# Side-chain changes in a nanobody against an Actinomycetes CHY-type domain-containing protein

The target is a CHY-type domain-containing protein from Actinomycetes.

Target sequence, possibly a single domain: MADPLIGGVGCPHWSTSRDIVAIRFHCCGRTYPCLHCHDEAEGHRIVTWPRALFDTGDAVLCRACGHWMTVQAYLDSGSCCPGCAASFNPGCSRHAHLYFDVDGV

Starting nanobody, numbered sequentially along the chain: EVQLVESGGGLVQAGGSLRLSCAASGFTSDNYLGYWYRQAPGKQRVVVASITSNGRAYYSNSVKGRFTISRDNAKNTVYLQMNSLKPEDTAVYYCARIVYGRYENIRHWGQGTQVTVSS

Here is the predicted structure of the unmutated complex.
Amino acid sequence: MADPLIGGVGCPHWSTSRDIVAIRFHCCGRTYPCLHCHDEAEGHRIVTWPRALFDTGDAVLCRACGHWMTVQAYLDSGSCCPGCAASFNPGCSRHAHLYFDVDGV
Amino acid sequence: EVQLVESGGGLVQAGGSLRLSCAASGFTSDNYLGYWYRQAPGKQRVVVASITSNGRAYYSNSVKGRFTISRDNAKNTVYLQMNSLKPEDTAVYYCARIVYGRYENIRHWGQGTQVTVSS
Repeated sequence: MADPLIGGVGCPHWSTSRDIVAIRFHCCGRTYPCLHCHDEAEGHRIVTWPRALFDTGDAVLCRACGHWMTVQAYLDSGSCCPGCAASFNPGCSRHAHLYFDVDGV
Repeated sequence: EVQLVESGGGLVQAGGSLRLSCAASGFTSDNYLGYWYRQAPGKQRVVVASITSNGRAYYSNSVKGRFTISRDNAKNTVYLQMNSLKPEDTAVYYCARIVYGRYENIRHWGQGTQVTVSS
């Protein structure tokens, strides 16, 4: 089956043309466009990516081209996919604490 | 009550291997996120590896390529295979689990097992 995330934008909760990022959630290993999509589909609370794993996990998907990024690569990306140069919604990076353990570093 | 018990630690020479085991007892669930942490003297406890309920494994840069985390749900056990050990790997190793609940996740810790790597 084709991955329904690739080639699409947004979700029921976020629908701008730059909402092309999906998160592989650390708690379950499953990929959703946002935390609300995760919470509607899963029966558990989110566990953020620990800082020790920021450089080694495939945590962020660019839906425009299918490029996977580590947490650190996403945070360093300047809201731009390193694989295809598509622009991400910069507001998603301001919500990074919901997915990644960026506090107390 | 859930108890986690680590085993397999010890003294090993650099370049050697050890396999740590983390067995759970009491009521358990396969729906958990498993971890191995380590803590060197005077340092903070840090994650070295994690494994999701669907079997995805992640590693810190310091152990990637040398350590392998795995789980055997039938035995309620999570393992850490440690190869190519270095003196820098000397630490107390702790397993942990975050067991998922409807309203809260519950974290359980083991008591720790010492790994000492001599040069």

All structures and binding effects here are computed rather than measured.

## Design 1: N54I

N54I, in CDR2, is computed to be neutral. Asn54 hydrogen-bonds to the backbone of target Cys28, which isoleucine's side chain cannot do. Ile54 rests against target Gly29 instead, while binder Arg56 loses its packing there. The trade seems to even out, and the starting nanobody remains the running best.

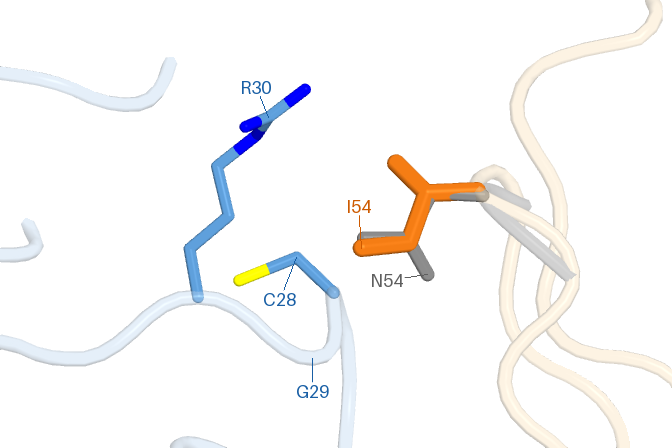
N54I beside target Cys28, Gly29 and Arg30, with the old side chain gray, the new one orange and target residues blue. Only one of the repeated predictions is pictured each time, with dashes for its possible hydrogen bonds; the text goes by what most predictions agree on, which may be fewer bonds.

## Design 2: R56H and Y100R

Pairing R56H in CDR2 with Y100R in CDR3 is computed to be unfavorable, so neither is kept. Arg56 lies against target Arg24 and Gly29, Tyr100 lies against target Cys27 and His44, and each hydrogen-bonds to the target backbone. The variant has no reliable modelled position, and either change could be responsible.

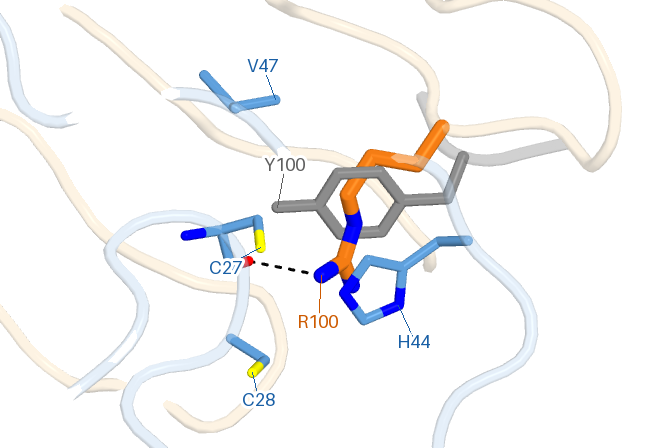
Y100R with target Cys27, Cys28, His44 and Val47.

## Design 3: Y35L

The CDR1 change Y35L is computed to be strongly unfavorable and is dropped. Tyr35 only grazes target His26 and Val47, and the leucine variant cannot be placed with confidence. Such light contacts do not explain so large a loss.

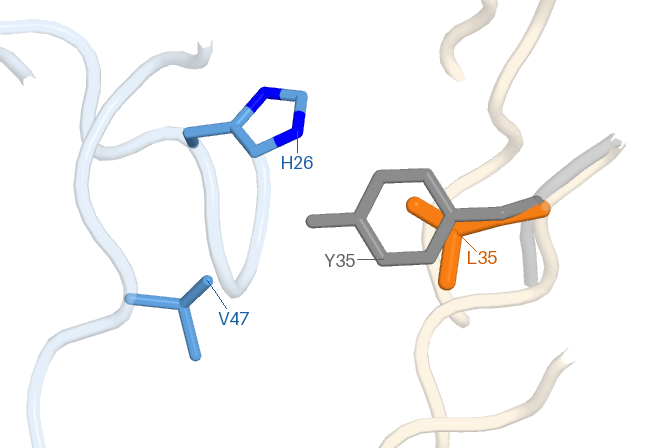
Y35L laid onto the earlier design's pose, near target His26 and Val47.

## Design 4: L33F and G101A

Together, L33F in CDR1 and G101A in CDR3 are computed to be highly unfavorable, and both are discarded. Leu33 sits against target His26 and Val47, while Gly101 skims target Gly43 and His44. Added bulk or reduced loop flexibility could matter, but the variant's placement is uncertain and this design cannot separate the two changes.

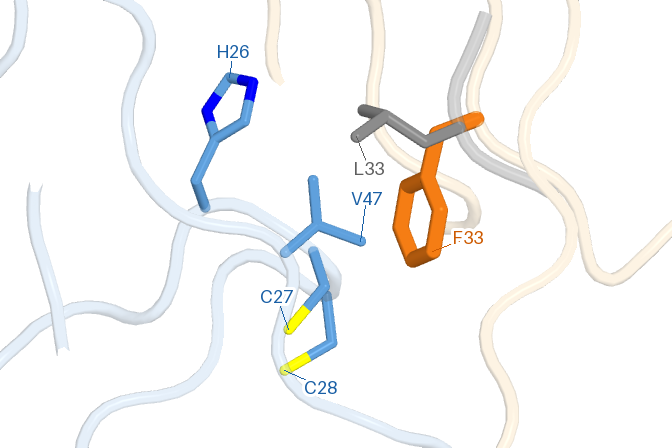
L33F overlaid on the earlier pose, with target His26, Cys27, Cys28 and Val47.

## Design 5: Y100M and E104R

Two CDR3 changes, Y100M and E104R, are computed to be favorable together and give a new running best. Met100 gives up tyrosine's hydrogen bond to the backbone of target Cys27 but still packs against that residue and His44. Arg104 lightly touches target Arg45, whereas Glu104 has no steady partner.

Elsewhere, binder Gly101 and Arg102 gain backbone-to-backbone hydrogen bonds with target Arg45 and Gly43, respectively, and binder Arg56 gains a salt bridge to target Asp58. A flexible side chain in place of the rigid ring may let CDR3 settle closer to the target loop.

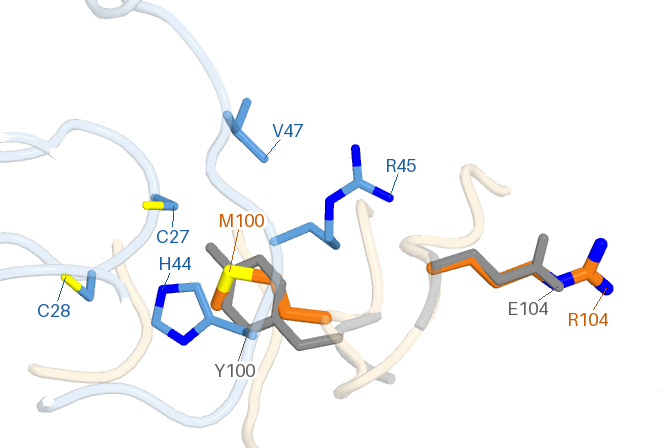
Y100M and E104R with target Cys27, Cys28, His44, Arg45 and Val47.

## Design 6: R104E

Restoring glutamate with R104E is computed to make little difference, so the running best keeps Arg104. Either residue just brushes target Arg45, although the bridge from binder Arg56 to target Asp58 disappears. Since this design differs from the start only by Y100M, that change probably supplies most of the previous gain.

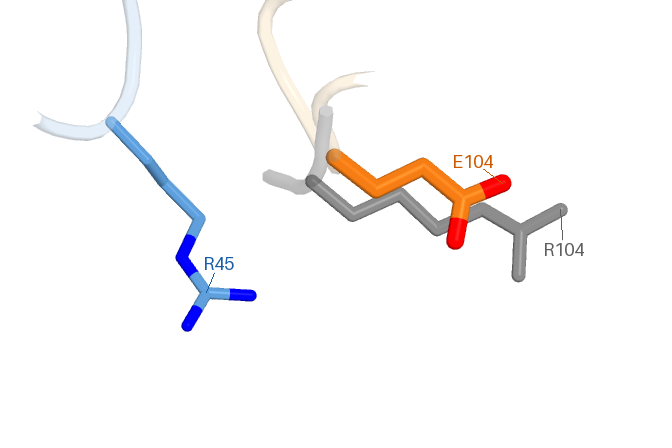
R104E next to target Arg45.

## Design 7: L33Y

In CDR1, L33Y is computed to be very unfavorable, and leucine stays. Its packing against target His26 and Val47 gives way to a complex with no dependable geometry. Tyrosine's long, rigid side chain may not fit the available space.

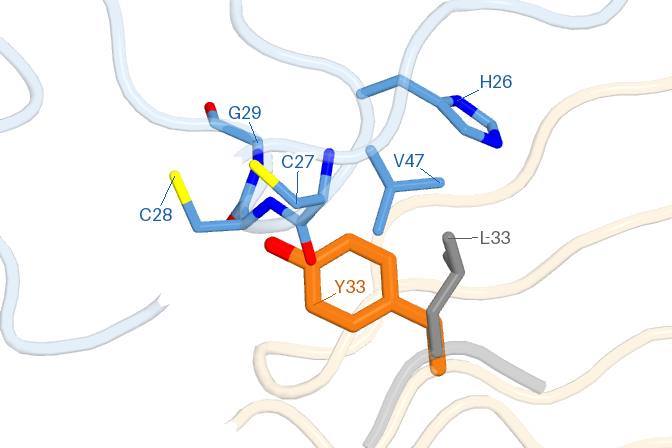
L33Y superimposed on the earlier pose, with target His26, Cys27, Cys28, Gly29 and Val47.

## Design 8: Y35T and Y58W

Combining Y35T in CDR1 with Y58W in CDR2 is computed to be strongly unfavorable, and neither goes forward. In the running best, Tyr35 hydrogen-bonds to target His26, and Tyr58 lies across target Trp49, Leu53 and Gly57. The variant's pose is unresolved. Design 3 makes losing Tyr35 a plausible cause, but tryptophan's bulk could also contribute.

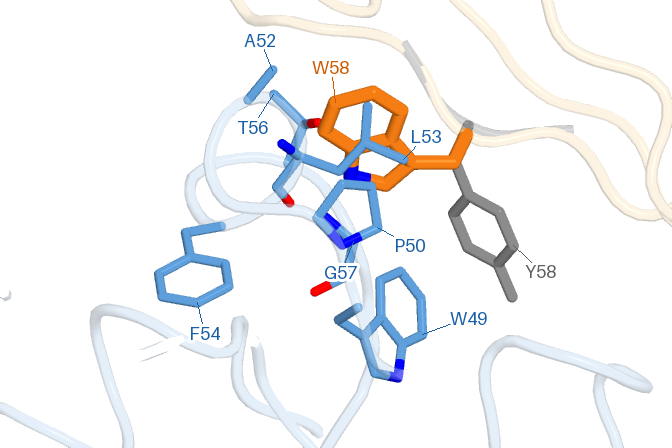
Y58W laid onto the earlier pose, among target Trp49, Pro50, Ala52, Leu53, Phe54, Thr56 and Gly57.

## Design 9: L33F

On its own, L33F is computed to be unfavorable by a wide margin and is set aside. No trustworthy arrangement replaces leucine's fit against target His26 and Val47. Phenylalanine therefore needs neither G101A nor tyrosine's hydroxyl to do harm, which points to the size or shape of the six-membered ring.

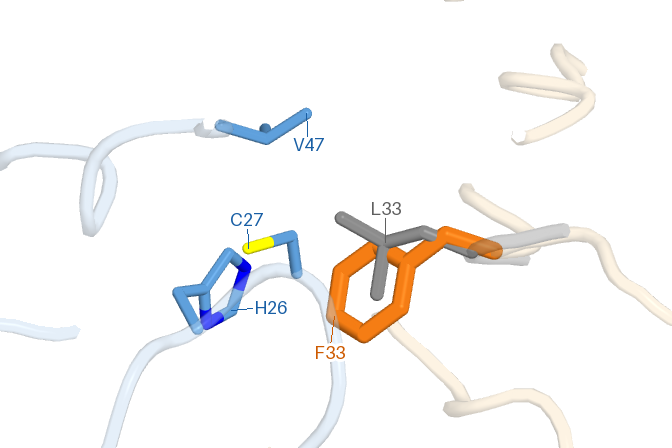
L33F with target His26, Cys27 and Val47.

## Design 10: I98T and Y103R

The CDR3 pair I98T and Y103R is computed to be roughly neutral, leaving the running best as it is. The smaller, polar Thr98 retains little of isoleucine's packing against target Val47. Arg103 only grazes target Arg45, to which the Tyr103 backbone hydrogen-bonds.

Binder Tyr35 also loses its bond to target His26, and binder Arg56 its bridge to target Asp58. The contacts leave it unclear why these losses cost so little.

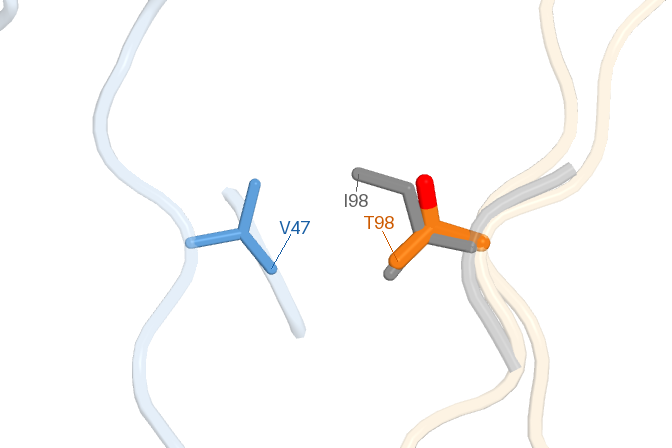
I98T beside target Val47.

## Design 11: R56I and M100L

R56I in CDR2 plus M100L in CDR3 is computed to be favorable, and both enter the running best. Arg56 bridges to target Asp58 but also presses its positive charge against target Arg24. Uncharged Ile56 rests on target Gly29 instead. Leu100 keeps methionine's contact with target His44 but not with Cys27.

Binder Leu33 stops packing against target His26, and binder Asn54 loses its bond to target Cys28. Relief of charge repulsion may outweigh these losses, though neither change is tested alone.

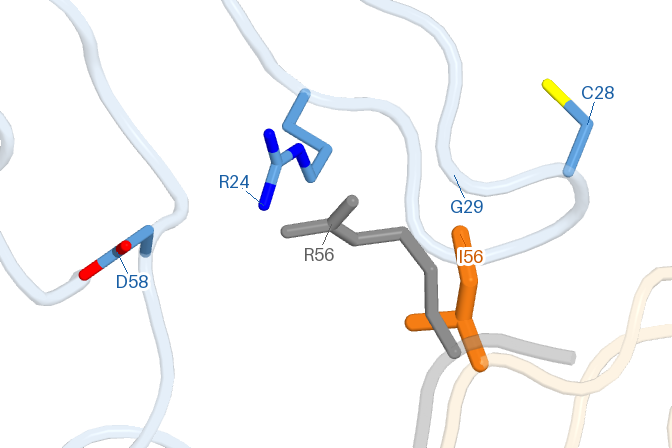
R56I with target Arg24, Cys28, Gly29 and Asp58.

## Design 12: L33H and Y58D

With L33H in CDR1 and Y58D in CDR2, the net effect is computed to be neutral, so neither is retained. Leu33 at this stage packs only against target Val47. His33 instead nestles against target His26 and Cys27, hydrogen-bonding to both backbones and to the His26 side chain. Binder Asp58 keeps tyrosine's contact with target Trp49, loses target Gly57 and forms a salt bridge with target Arg24.

Histidine's smaller, polar ring may fit where phenylalanine and tyrosine do not, although one change could be masking the cost of the other.

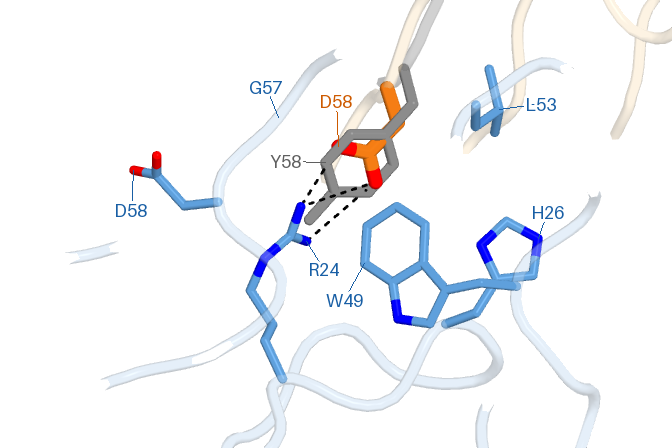
Y58D with target Arg24, His26, Trp49, Leu53, Gly57 and Asp58.

## Design 13: R102H

R102H, in CDR3, is computed to leave binding about the same, and Arg102 stays. Both residues make the same backbone-to-backbone hydrogen bond with target Gly43, which probably explains why the side chain matters little.

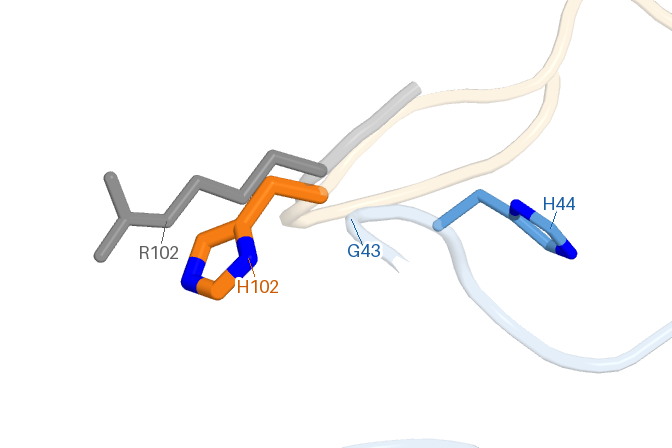
R102H near target Gly43 and His44.

## Design 14: Y58V

The single CDR2 change Y58V is computed to be favorable and joins the running best. Tyr58 contacts target Trp49 and Gly57, whereas Val58 meets target Trp49 and Leu53, both hydrophobic partners.

Binder Leu33 regains target His26, binder Asn54 recovers its bond to the target Cys28 backbone, and framework Lys64 settles against target Thr56. A compact nonpolar side chain may suit this patch while letting neighboring residues seat more closely.

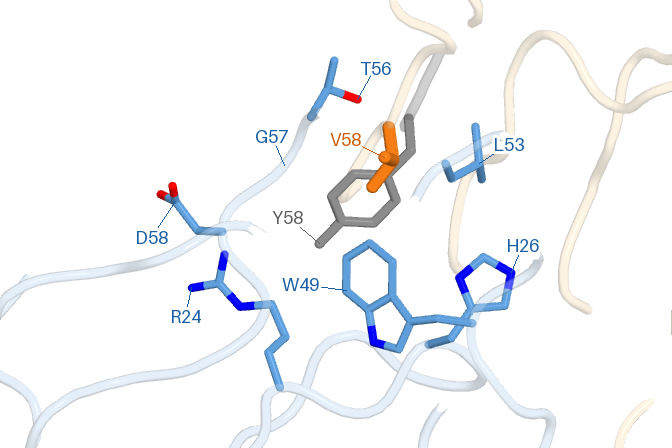
Y58V among target Arg24, His26, Trp49, Leu53, Thr56, Gly57 and Asp58.

## Design 15: Y103Q and R104D

Changing CDR3 with Y103Q and R104D is computed to be essentially neutral, and the pair is not carried forward. Both old residues merely brush target Arg45. Gln103 hydrogen-bonds to it through its own backbone, and Asp104 forms a salt bridge with it. Competition from water may limit what these polar contacts are worth.

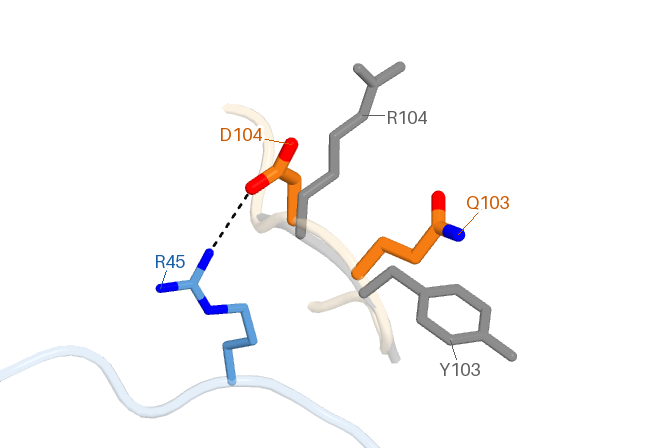
Y103Q and R104D beside target Arg45.

## Design 16: Y35R

Y35R, in CDR1, is computed to be sharply unfavorable, so tyrosine remains. Tyr35 now both packs against and hydrogen-bonds to target His26, while the arginine variant has no reliable placement. Tyrosine may offer a combination of ring and hydroxyl that leucine, threonine and arginine cannot reproduce.

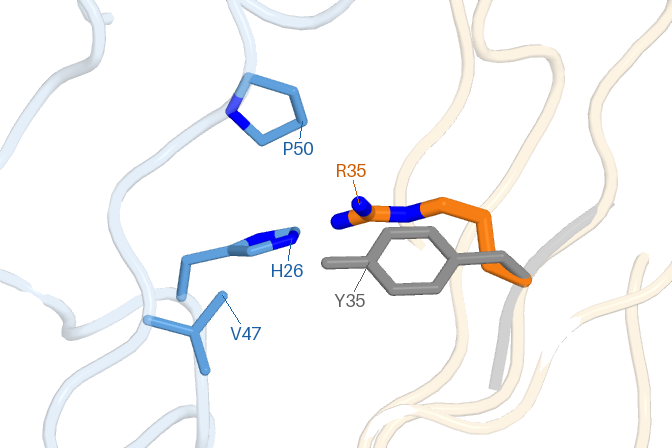
Y35R overlaid on the earlier pose, with target His26, Val47 and Pro50.

## R56I, Y58V, Y100L and E104R together

Design 14 is the best overall. Relative to the start, its four changes are computed to be strongly favorable, though the interface is predicted with only moderate confidence.

Its sequence: EVQLVESGGGLVQAGGSLRLSCAASGFTSDNYLGYWYRQAPGKQRVVVASITSNGIAVYSNSVKGRFTISRDNAKNTVYLQMNSLKPEDTAVYYCARIVLGRYRNIRHWGQGTQVTVSS

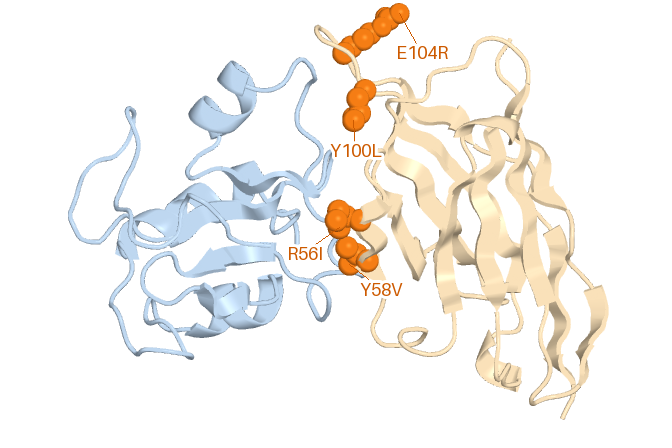
The whole final complex, with the target pale blue, the binder pale orange and side chains that differ from the start as orange spheres.

## What this target wants from a binder

The predictions favor moderately sized nonpolar side chains at three binder positions: valine at 58 against target Trp49 and Leu53, leucine or methionine at 100 against target Cys27 and His44, and probably isoleucine at 56, which avoids a positive charge beside target Arg24. Around target His26, they favor keeping binder Tyr35 and Leu33, with histidine a possible alternative at 33.

The preferred model also has binder Gly101, Arg102 and Asn105 hydrogen-bonded to the target backbone at Gly43 and Arg45. Framework Val47 covers target Pro50 and Leu53, and binder Tyr59, Asn61 and Lys64 meet target Thr56, though these four binder positions are untested.

The predictions argue most clearly against phenylalanine or tyrosine at binder position 33 and against replacing Tyr35. The changes tried at 54, 98 and 102 to 104 show no clear computed benefit, even when they add a salt bridge.